# Tuning a nanobody against an F5/8 type C domain

A loop lysine, flanked in sequence by a proline and a nearby phenylalanine, marked this site on the F5/8 type C domain-containing protein from Chloropicon. It offered a binder both a positive charge and a greasy stem to lean on.

Target sequence: MTDYADQSRGTYVSMATCCDDRHPPESVIDGNPKTFWSTTGLFPQEIVLTLKDQTRISRVNFSSTGVQKLVVSRARDLQPLEFEKLYDTNLSQITGQMQQENKVISFEAKHIKFTIQSGWDNFAAVHKISLQ

Starting nanobody (VHH): EVQLQASGGGLVQAGGSLRLSCAASRSISGVFVEGWYRQAPGKQRELVASIYVRGVTEYPDSVKGRFAISRDNAENTVYLQMNSLKPEDTAVYYCNTETLLDRDFWGQGTQVTVSS

Folding the sequences together gives this model.
Amino acid sequence: MTDYADQSRGTYVSMATCCDDRHPPESVIDGNPKTFWSTTGLFPQEIVLTLKDQTRISRVNFSSTGVQKLVVSRARDLQPLEFEKLYDTNLSQITGQMQQENKVISFEAKHIKFTIQSGWDNFAAVHKISLQ
Amino acid sequence: EVQLQASGGGLVQAGGSLRLSCAASRSISGVFVEGWYRQAPGKQRELVASIYVRGVTEYPDSVKGRFAISRDNAENTVYLQMNSLKPEDTAVYYCNTETLLDRDFWGQGTQVTVSS
Repeated sequence: MTDYADQSRGTYVSMATCCDDRHPPESVIDGNPKTFWSTTGLFPQEIVLTLKDQTRISRVNFSSTGVQKLVVSRARDLQPLEFEKLYDTNLSQITGQMQQENKVISFEAKHIKFTIQSGWDNFAAVHKISLQ
Repeated sequence: EVQLQASGGGLVQAGGSLRLSCAASRSISGVFVEGWYRQAPGKQRELVASIYVRGVTEYPDSVKGRFAISRDNAENTVYLQMNSLKPEDTAVYYCNTETLLDRDFWGQGTQVTVSS
């Protein structure tokens, strides 16, 4: 399965509302299972992934800890500042385990925004985002 | 406060096996990586096994293939299975938990002695 979010395919983080040098937002697409992006301020917190080309996506995977409400939005190549909500979801807190959110959804995007609207704690961590 | 309790050390003959346990007094929020370290007299503490929240395990070459780390989330316990033990594995073994907020919790050491 192709992961269009993978940094090796030209995807990059074009915006993040918080950054910690030890846990930078690029961690979510670097293919390294030992890295994570950590929020450093109050919710909401956002990250935008920009793909190499406008691409049809059929599945979104989101691996995290401490996220309560997640909103996913997209923008197209020609309208890069116009984000349209795709869906939102509530993630359960799982003691001692990370969260896995897997959404089957079809859309085209150049930019995909992940908004952590709320968390179960005063921070959240994102371990991996994949787009297939 | 969370306390880590390391146990299972002892005296064993070369080629033997031991299983170390590290039990947390309660669930630790936001665990990122758990590990076992060892320190022999006159040497620096060294990592011998780690397990990340995403399930990846890592071992240095000195123990790879002989040691296996595992986690039981229901019991808040991390294990280190040590097989094919050698005299050079003799050390005090410590367990550690690091959280996603970069906090460290350390257990008291347990002595492992491997006789020739």

All structures and outcomes here came from computer prediction, with nothing measured at the bench. Numbering runs sequentially along each chain rather than by an antibody scheme. Replacements were always in the nanobody, each trial building on the running best.

## Trial 1: p.Leu100Tyr/p.Leu101Ile

In CDR3, Leu100 lay against target Phe36, Thr65, Phe123, Ala125 and His127, while Leu101 touched Phe123. The variant ranked far lower and was dropped. It could not be placed reliably, so contacts offered no explanation and neither replacement could be singled out.

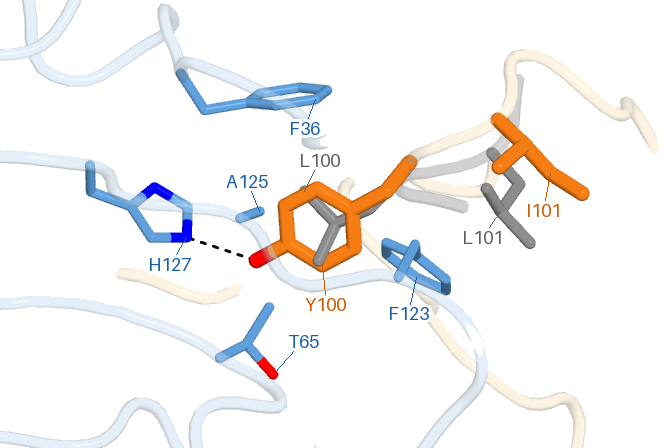
The p.Leu100Tyr/p.Leu101Ile replacements near target Phe36, Phe123 and His127, with old side chains gray, new ones orange and target residues blue. Throughout, dashed lines are the polar contacts of just the one model drawn; a bond that most other predictions lack is treated as absent in the text.

## Trial 2: p.Leu101Pro/p.Asp102Arg

Beside Leu101 and its Phe123 contact, CDR3's Asp102 formed a salt bridge with target Arg22 and a hydrogen bond to His23. Predicted affinity fell sharply, and the pair was discarded. No dependable pose emerged. Arginine might have repelled Arg22, or proline might have distorted the loop.

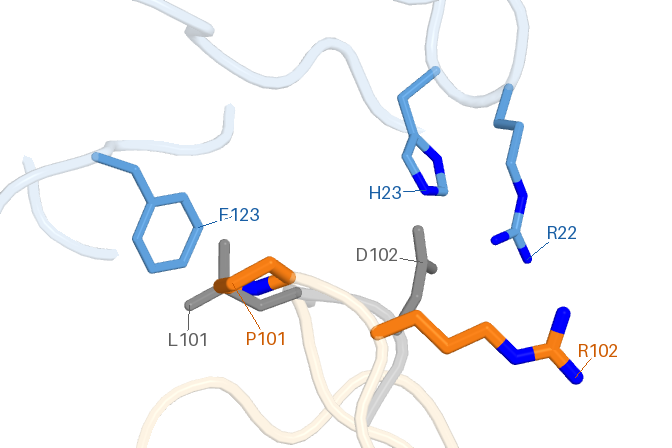
The p.Leu101Pro/p.Asp102Arg variant laid onto the earlier pose, with target Arg22, His23 and Phe123.

## Trial 3: p.Leu100Tyr

Here only Leu100 changed, in its patch around target Phe36 and Phe123. The design ranked lower and was not kept. Tyrosine retained those neighbors and added hydrogen bonds to Thr65 and His127, while binder Arg54 lost target Lys128. The larger ring perhaps shifted the fit, costing more than the bonds repaid.

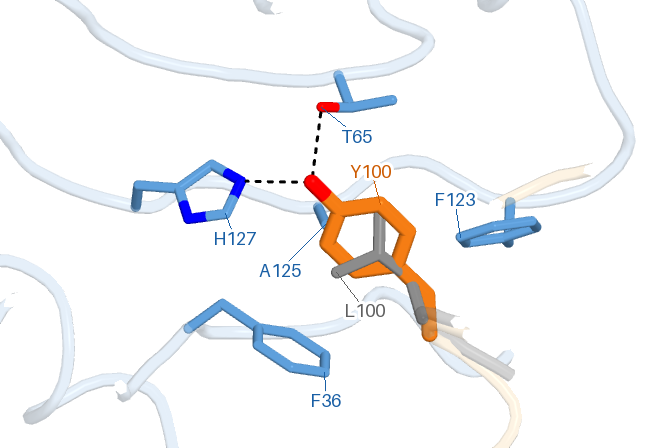
The p.Leu100Tyr replacement among target Phe36, Thr65, Phe123, Ala125 and His127.

## Trial 4: p.Arg54Met

CDR2's Arg54 touched target Pro33, Met98, His127 and Lys128, the last a like charge. Predicted affinity was essentially unchanged, so the starting design stayed. Methionine reached only Pro33 and Met98, and binder Val53 also met Met98. Relief from repulsion may have balanced the lost contacts.

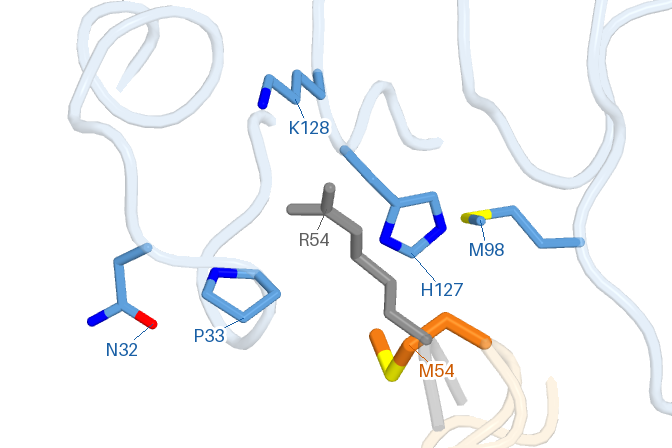
The p.Arg54Met replacement beside target Pro33, Met98, His127 and Lys128.

## Trial 5: p.Ser29Gly/p.Phe32His/p.Val56Leu

In CDR1, Ser29 grazed target Asp121 and Phe32 rested on Lys34 and Phe36; CDR2's Val56 touched Pro33. The variant ranked higher and became the running best.

His32 kept Phe36 and hydrogen-bonded to the Lys34 backbone, Leu56 spanned Pro33 and Lys34, and Gly29 made no lasting contact. A polar ring and a longer aliphatic chain plausibly suited this loop, though no replacement was isolated.

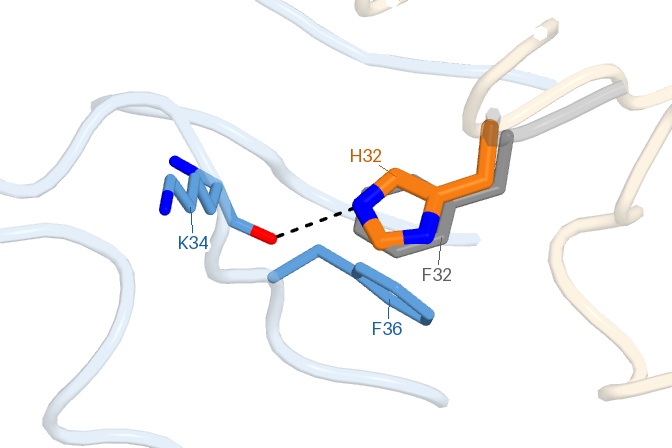
The p.Phe32His replacement beside target Lys34 and Phe36.

## Trial 6: p.Tyr52Asp/p.Leu101Trp

CDR2's Tyr52 leaned on target Lys34, and Leu101 on Phe123. Predicted affinity was much lower, leaving the running best in place. Without a trustworthy pose, the cause remained open: aspartate removed a ring from the lysine, while tryptophan may have crowded CDR3.

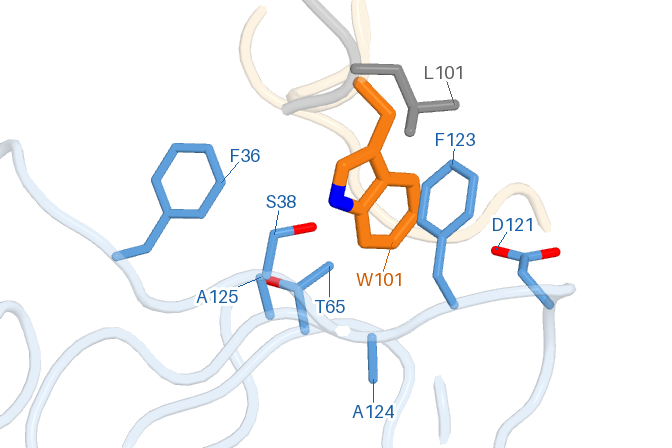
The p.Leu101Trp replacement with target residues including Phe36, Asp121 and Phe123.

## Trial 7: p.Tyr52Trp/p.Arg54Lys/p.Asp102Tyr

Tyr52 contacted target Lys34, Arg54 lay between Pro33 and Lys128, and Asp102 paired with Arg22 and His23. This combination ranked far lower and was set aside.

Trp52 still touched Lys34, and Lys54 hydrogen-bonded to the backbones of Asn32, Thr35 and His127. Tyr102 kept a His23 hydrogen bond but could not form the Arg22 salt bridge. That loss was one plausible cause among simultaneous changes.

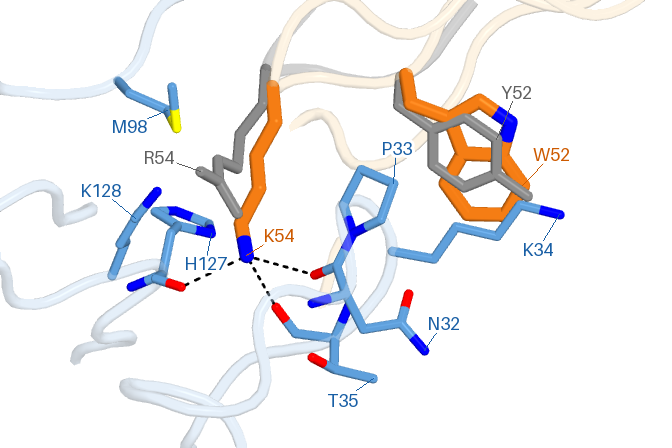
The p.Tyr52Trp/p.Arg54Lys replacements near target Asn32, Lys34, Thr35 and His127.

## Trial 8: p.Arg26Phe/p.Ile28His

Neither Arg26 nor Ile28, both in CDR1, had a persistent target contact. Predicted affinity rose, and both replacements were carried forward. Phe26 settled against target Thr95 and Gly96, while His28 only brushed Asp121. Glycine leaves backbone exposed for a flat ring to cover, which may explain the gain, although Phe26 was never tested alone.

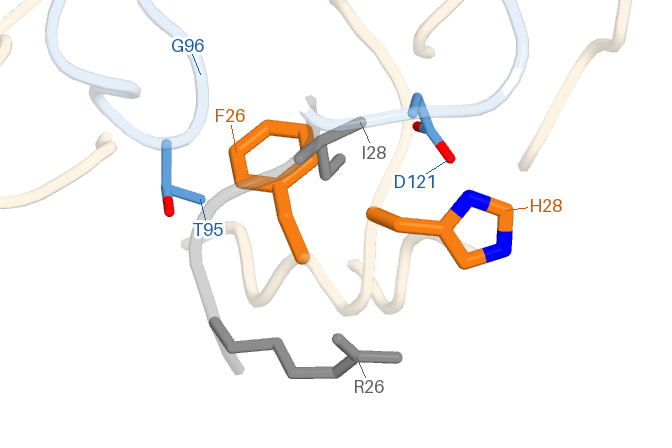
The p.Arg26Phe/p.Ile28His replacements near target Thr95, Gly96 and Asp121, with the old binder laid onto the new pose.

## Trial 9: p.Arg54Leu

Arg54 now hydrogen-bonded to the target's Asn32 backbone, besides touching Pro33, Met98, His127 and Lys128. The leucine variant ranked about level and was not adopted. It kept Pro33, Met98 and His127 but missed Lys128. Shedding the charge perhaps just offset the lost hydrogen bond and reach.

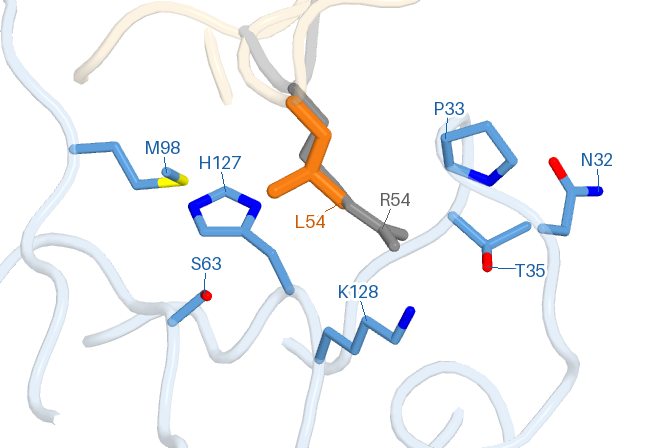
The p.Arg54Leu replacement near target Asn32, Pro33, Met98, His127 and Lys128.

## Trial 10: p.Arg54His

The same arginine, stretching from target Asn32 to Lys128, became histidine. Predicted affinity was lower, so arginine stayed. His54 bonded to the Pro33 backbone and kept Met98, but lost His127 and Lys128. Binder Phe26 also left Gly96, and Leu56 left Pro33, suggesting that the short, rigid ring disturbed the wider fit.

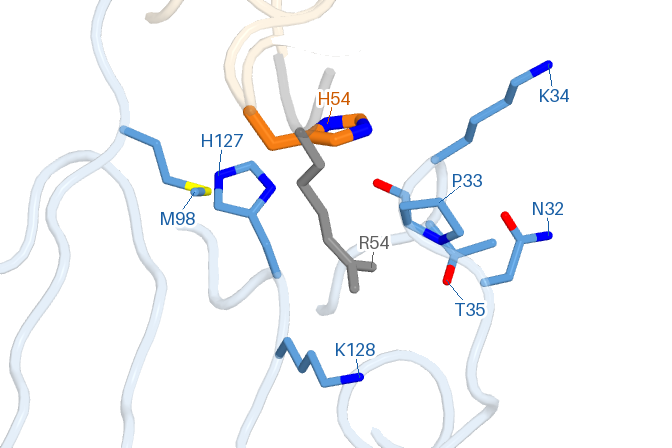
The p.Arg54His replacement near target Pro33, Met98, His127 and Lys128.

## Trial 11: p.Arg54Met

Methionine again replaced Arg54, with its Asn32 hydrogen bond and proximity to target Lys128, now alongside the replacements from trials 5 and 8. It ranked higher and became the running best.

Met54 touched Pro33, Ser63, Met98, His127 and Lys128. Its flexible, neutral chain apparently filled the space without repulsion. The same replacement had reached less far and gained nothing in trial 4, so its value seemed to depend on the surrounding design.

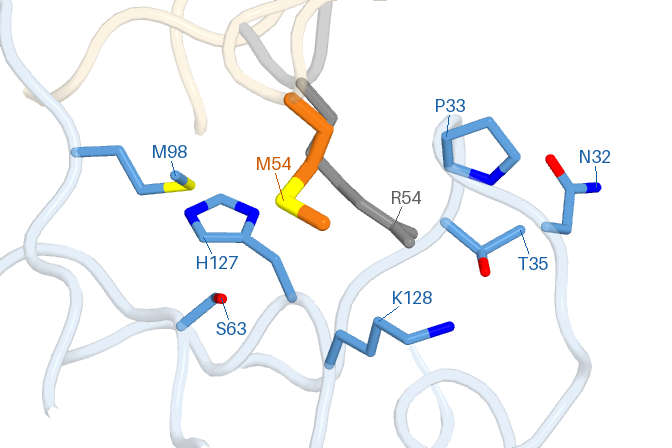
The p.Arg54Met replacement among target Pro33, Ser63, Met98, His127 and Lys128.

## Trial 12: p.Met54Phe

Met54 linked target Pro33 and Met98 with the strand residues Ser63, His127 and Lys128. With phenylalanine, predicted affinity dropped, and methionine was retained. Phe54 touched Pro33, Lys34 and Met98 but missed the strands, and binder Leu56 lost its contacts despite new hydrogen bonds elsewhere. As with histidine, a rigid ring seemed poorly shaped for this space.

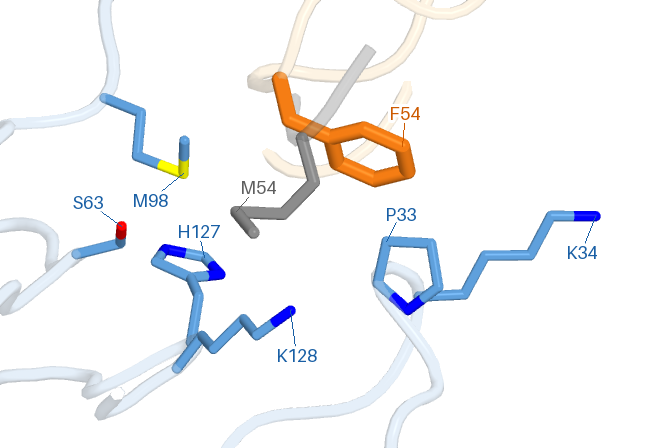
The p.Met54Phe replacement near target Pro33, Lys34, Ser63, Met98, His127 and Lys128.

## Trial 13: p.Leu101Gly

Leu101's partner was target Phe123. Removing the side chain left the ranking about the same, and leucine stayed. Gly101 hardly reached Phe123, implying that this contact contributed little. The earlier losses involving position 101 therefore probably reflected the accompanying replacements or an awkward new side chain.

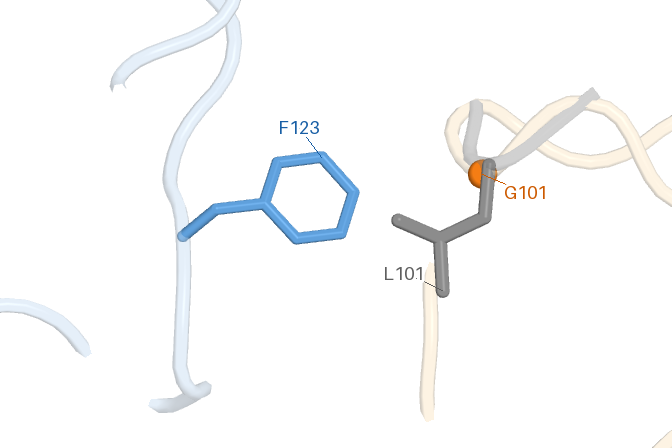
The p.Leu101Gly replacement beside target Phe123.

## Trial 14: p.Leu100Val

Leu100 still contacted target Phe36, Thr65, Phe123, Ala125 and His127. Predicted affinity held roughly steady, and the running best stood. Valine gave up Thr65 and His127 but kept the rest, while binder Met54 lost Ser63. Covering the hydrophobic center with a compact side chain seemed sufficient.

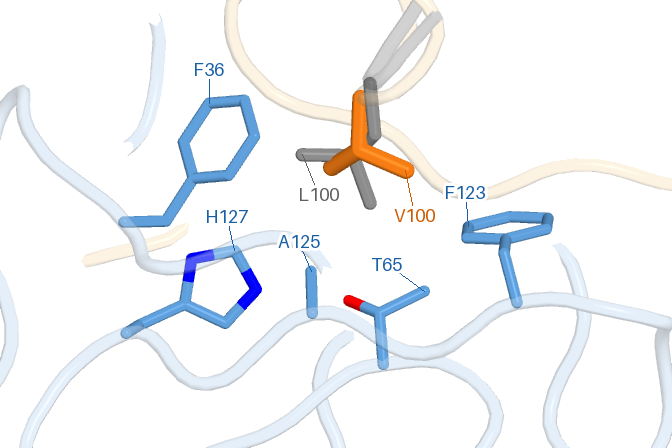
The p.Leu100Val replacement among target Phe36, Thr65, Phe123, Ala125 and His127.

## Trial 15: p.Val31Leu

CDR1's Val31 sat against target Gly96. The variant ranked much the same and was not taken forward. Leucine found only that same glycine, so its extra length apparently covered nothing useful.

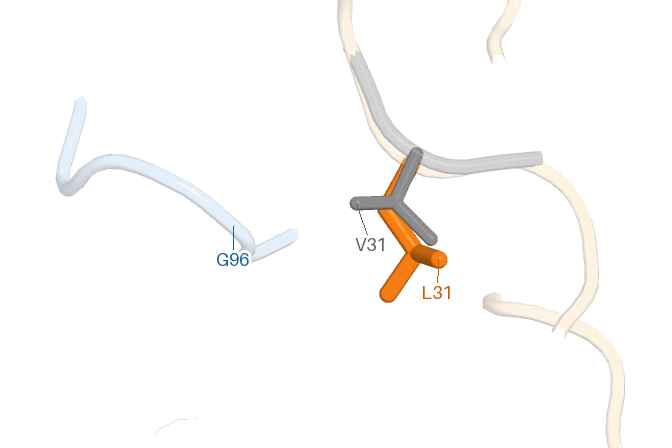
The p.Val31Leu replacement beside target Gly96.

## Trial 16: p.Tyr52Glu/p.Leu56Ile

Both Tyr52 and Leu56 touched target Lys34, with Leu56 also meeting Pro33. The pair ranked far lower and was dropped. Its placement was too uncertain to read contacts. As in trial 6, an acid replaced the ring beside the lysine, hinting that coverage mattered more than added charge, but neither trial isolated position 52.

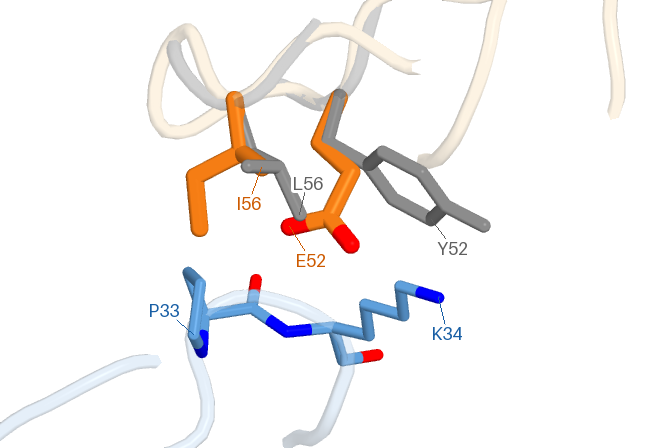
The p.Tyr52Glu/p.Leu56Ile variant laid onto the earlier pose, with target Pro33 and Lys34.

## What the predictions favored

The overall best came from trial 11 and carried p.Arg26Phe/p.Ile28His/p.Ser29Gly/p.Phe32His/p.Arg54Met/p.Val56Leu. It ranked far higher than the start, with a confidently modelled interface.

Final nanobody: EVQLQASGGGLVQAGGSLRLSCAASFSHGGVHVEGWYRQAPGKQRELVASIYVMGLTEYPDSVKGRFAISRDNAENTVYLQMNSLKPEDTAVYYCNTETLLDRDFWGQGTQVTVSS

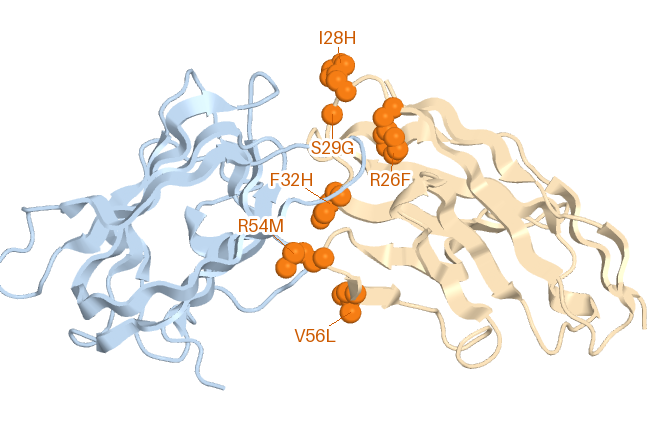
The final complex, with the target pale blue, the binder pale orange and side chains that differ from the start as orange spheres.

The predictions favored a binder that enclosed target Pro33 and Lys34 with Tyr52 and Leu56, a salt bridge from Glu58, and a backbone hydrogen bond from His32. Binder position 54 did best with a long, flexible, neutral chain reaching His127 and Lys128. Position 100 suited leucine or valine against target Phe36 and Phe123, while 31 and 101 showed some latitude. The best design also kept Asp102 opposite target Arg22 and laid Phe26 over Thr95 and Gly96, with framework Arg71 and Asn73 bonding to that same target loop.

The clearest things to avoid were rings at binder position 54 and tyrosine at 100. Acids at 52 and loss of the acid at 102 also looked risky, though they were only tried in combinations.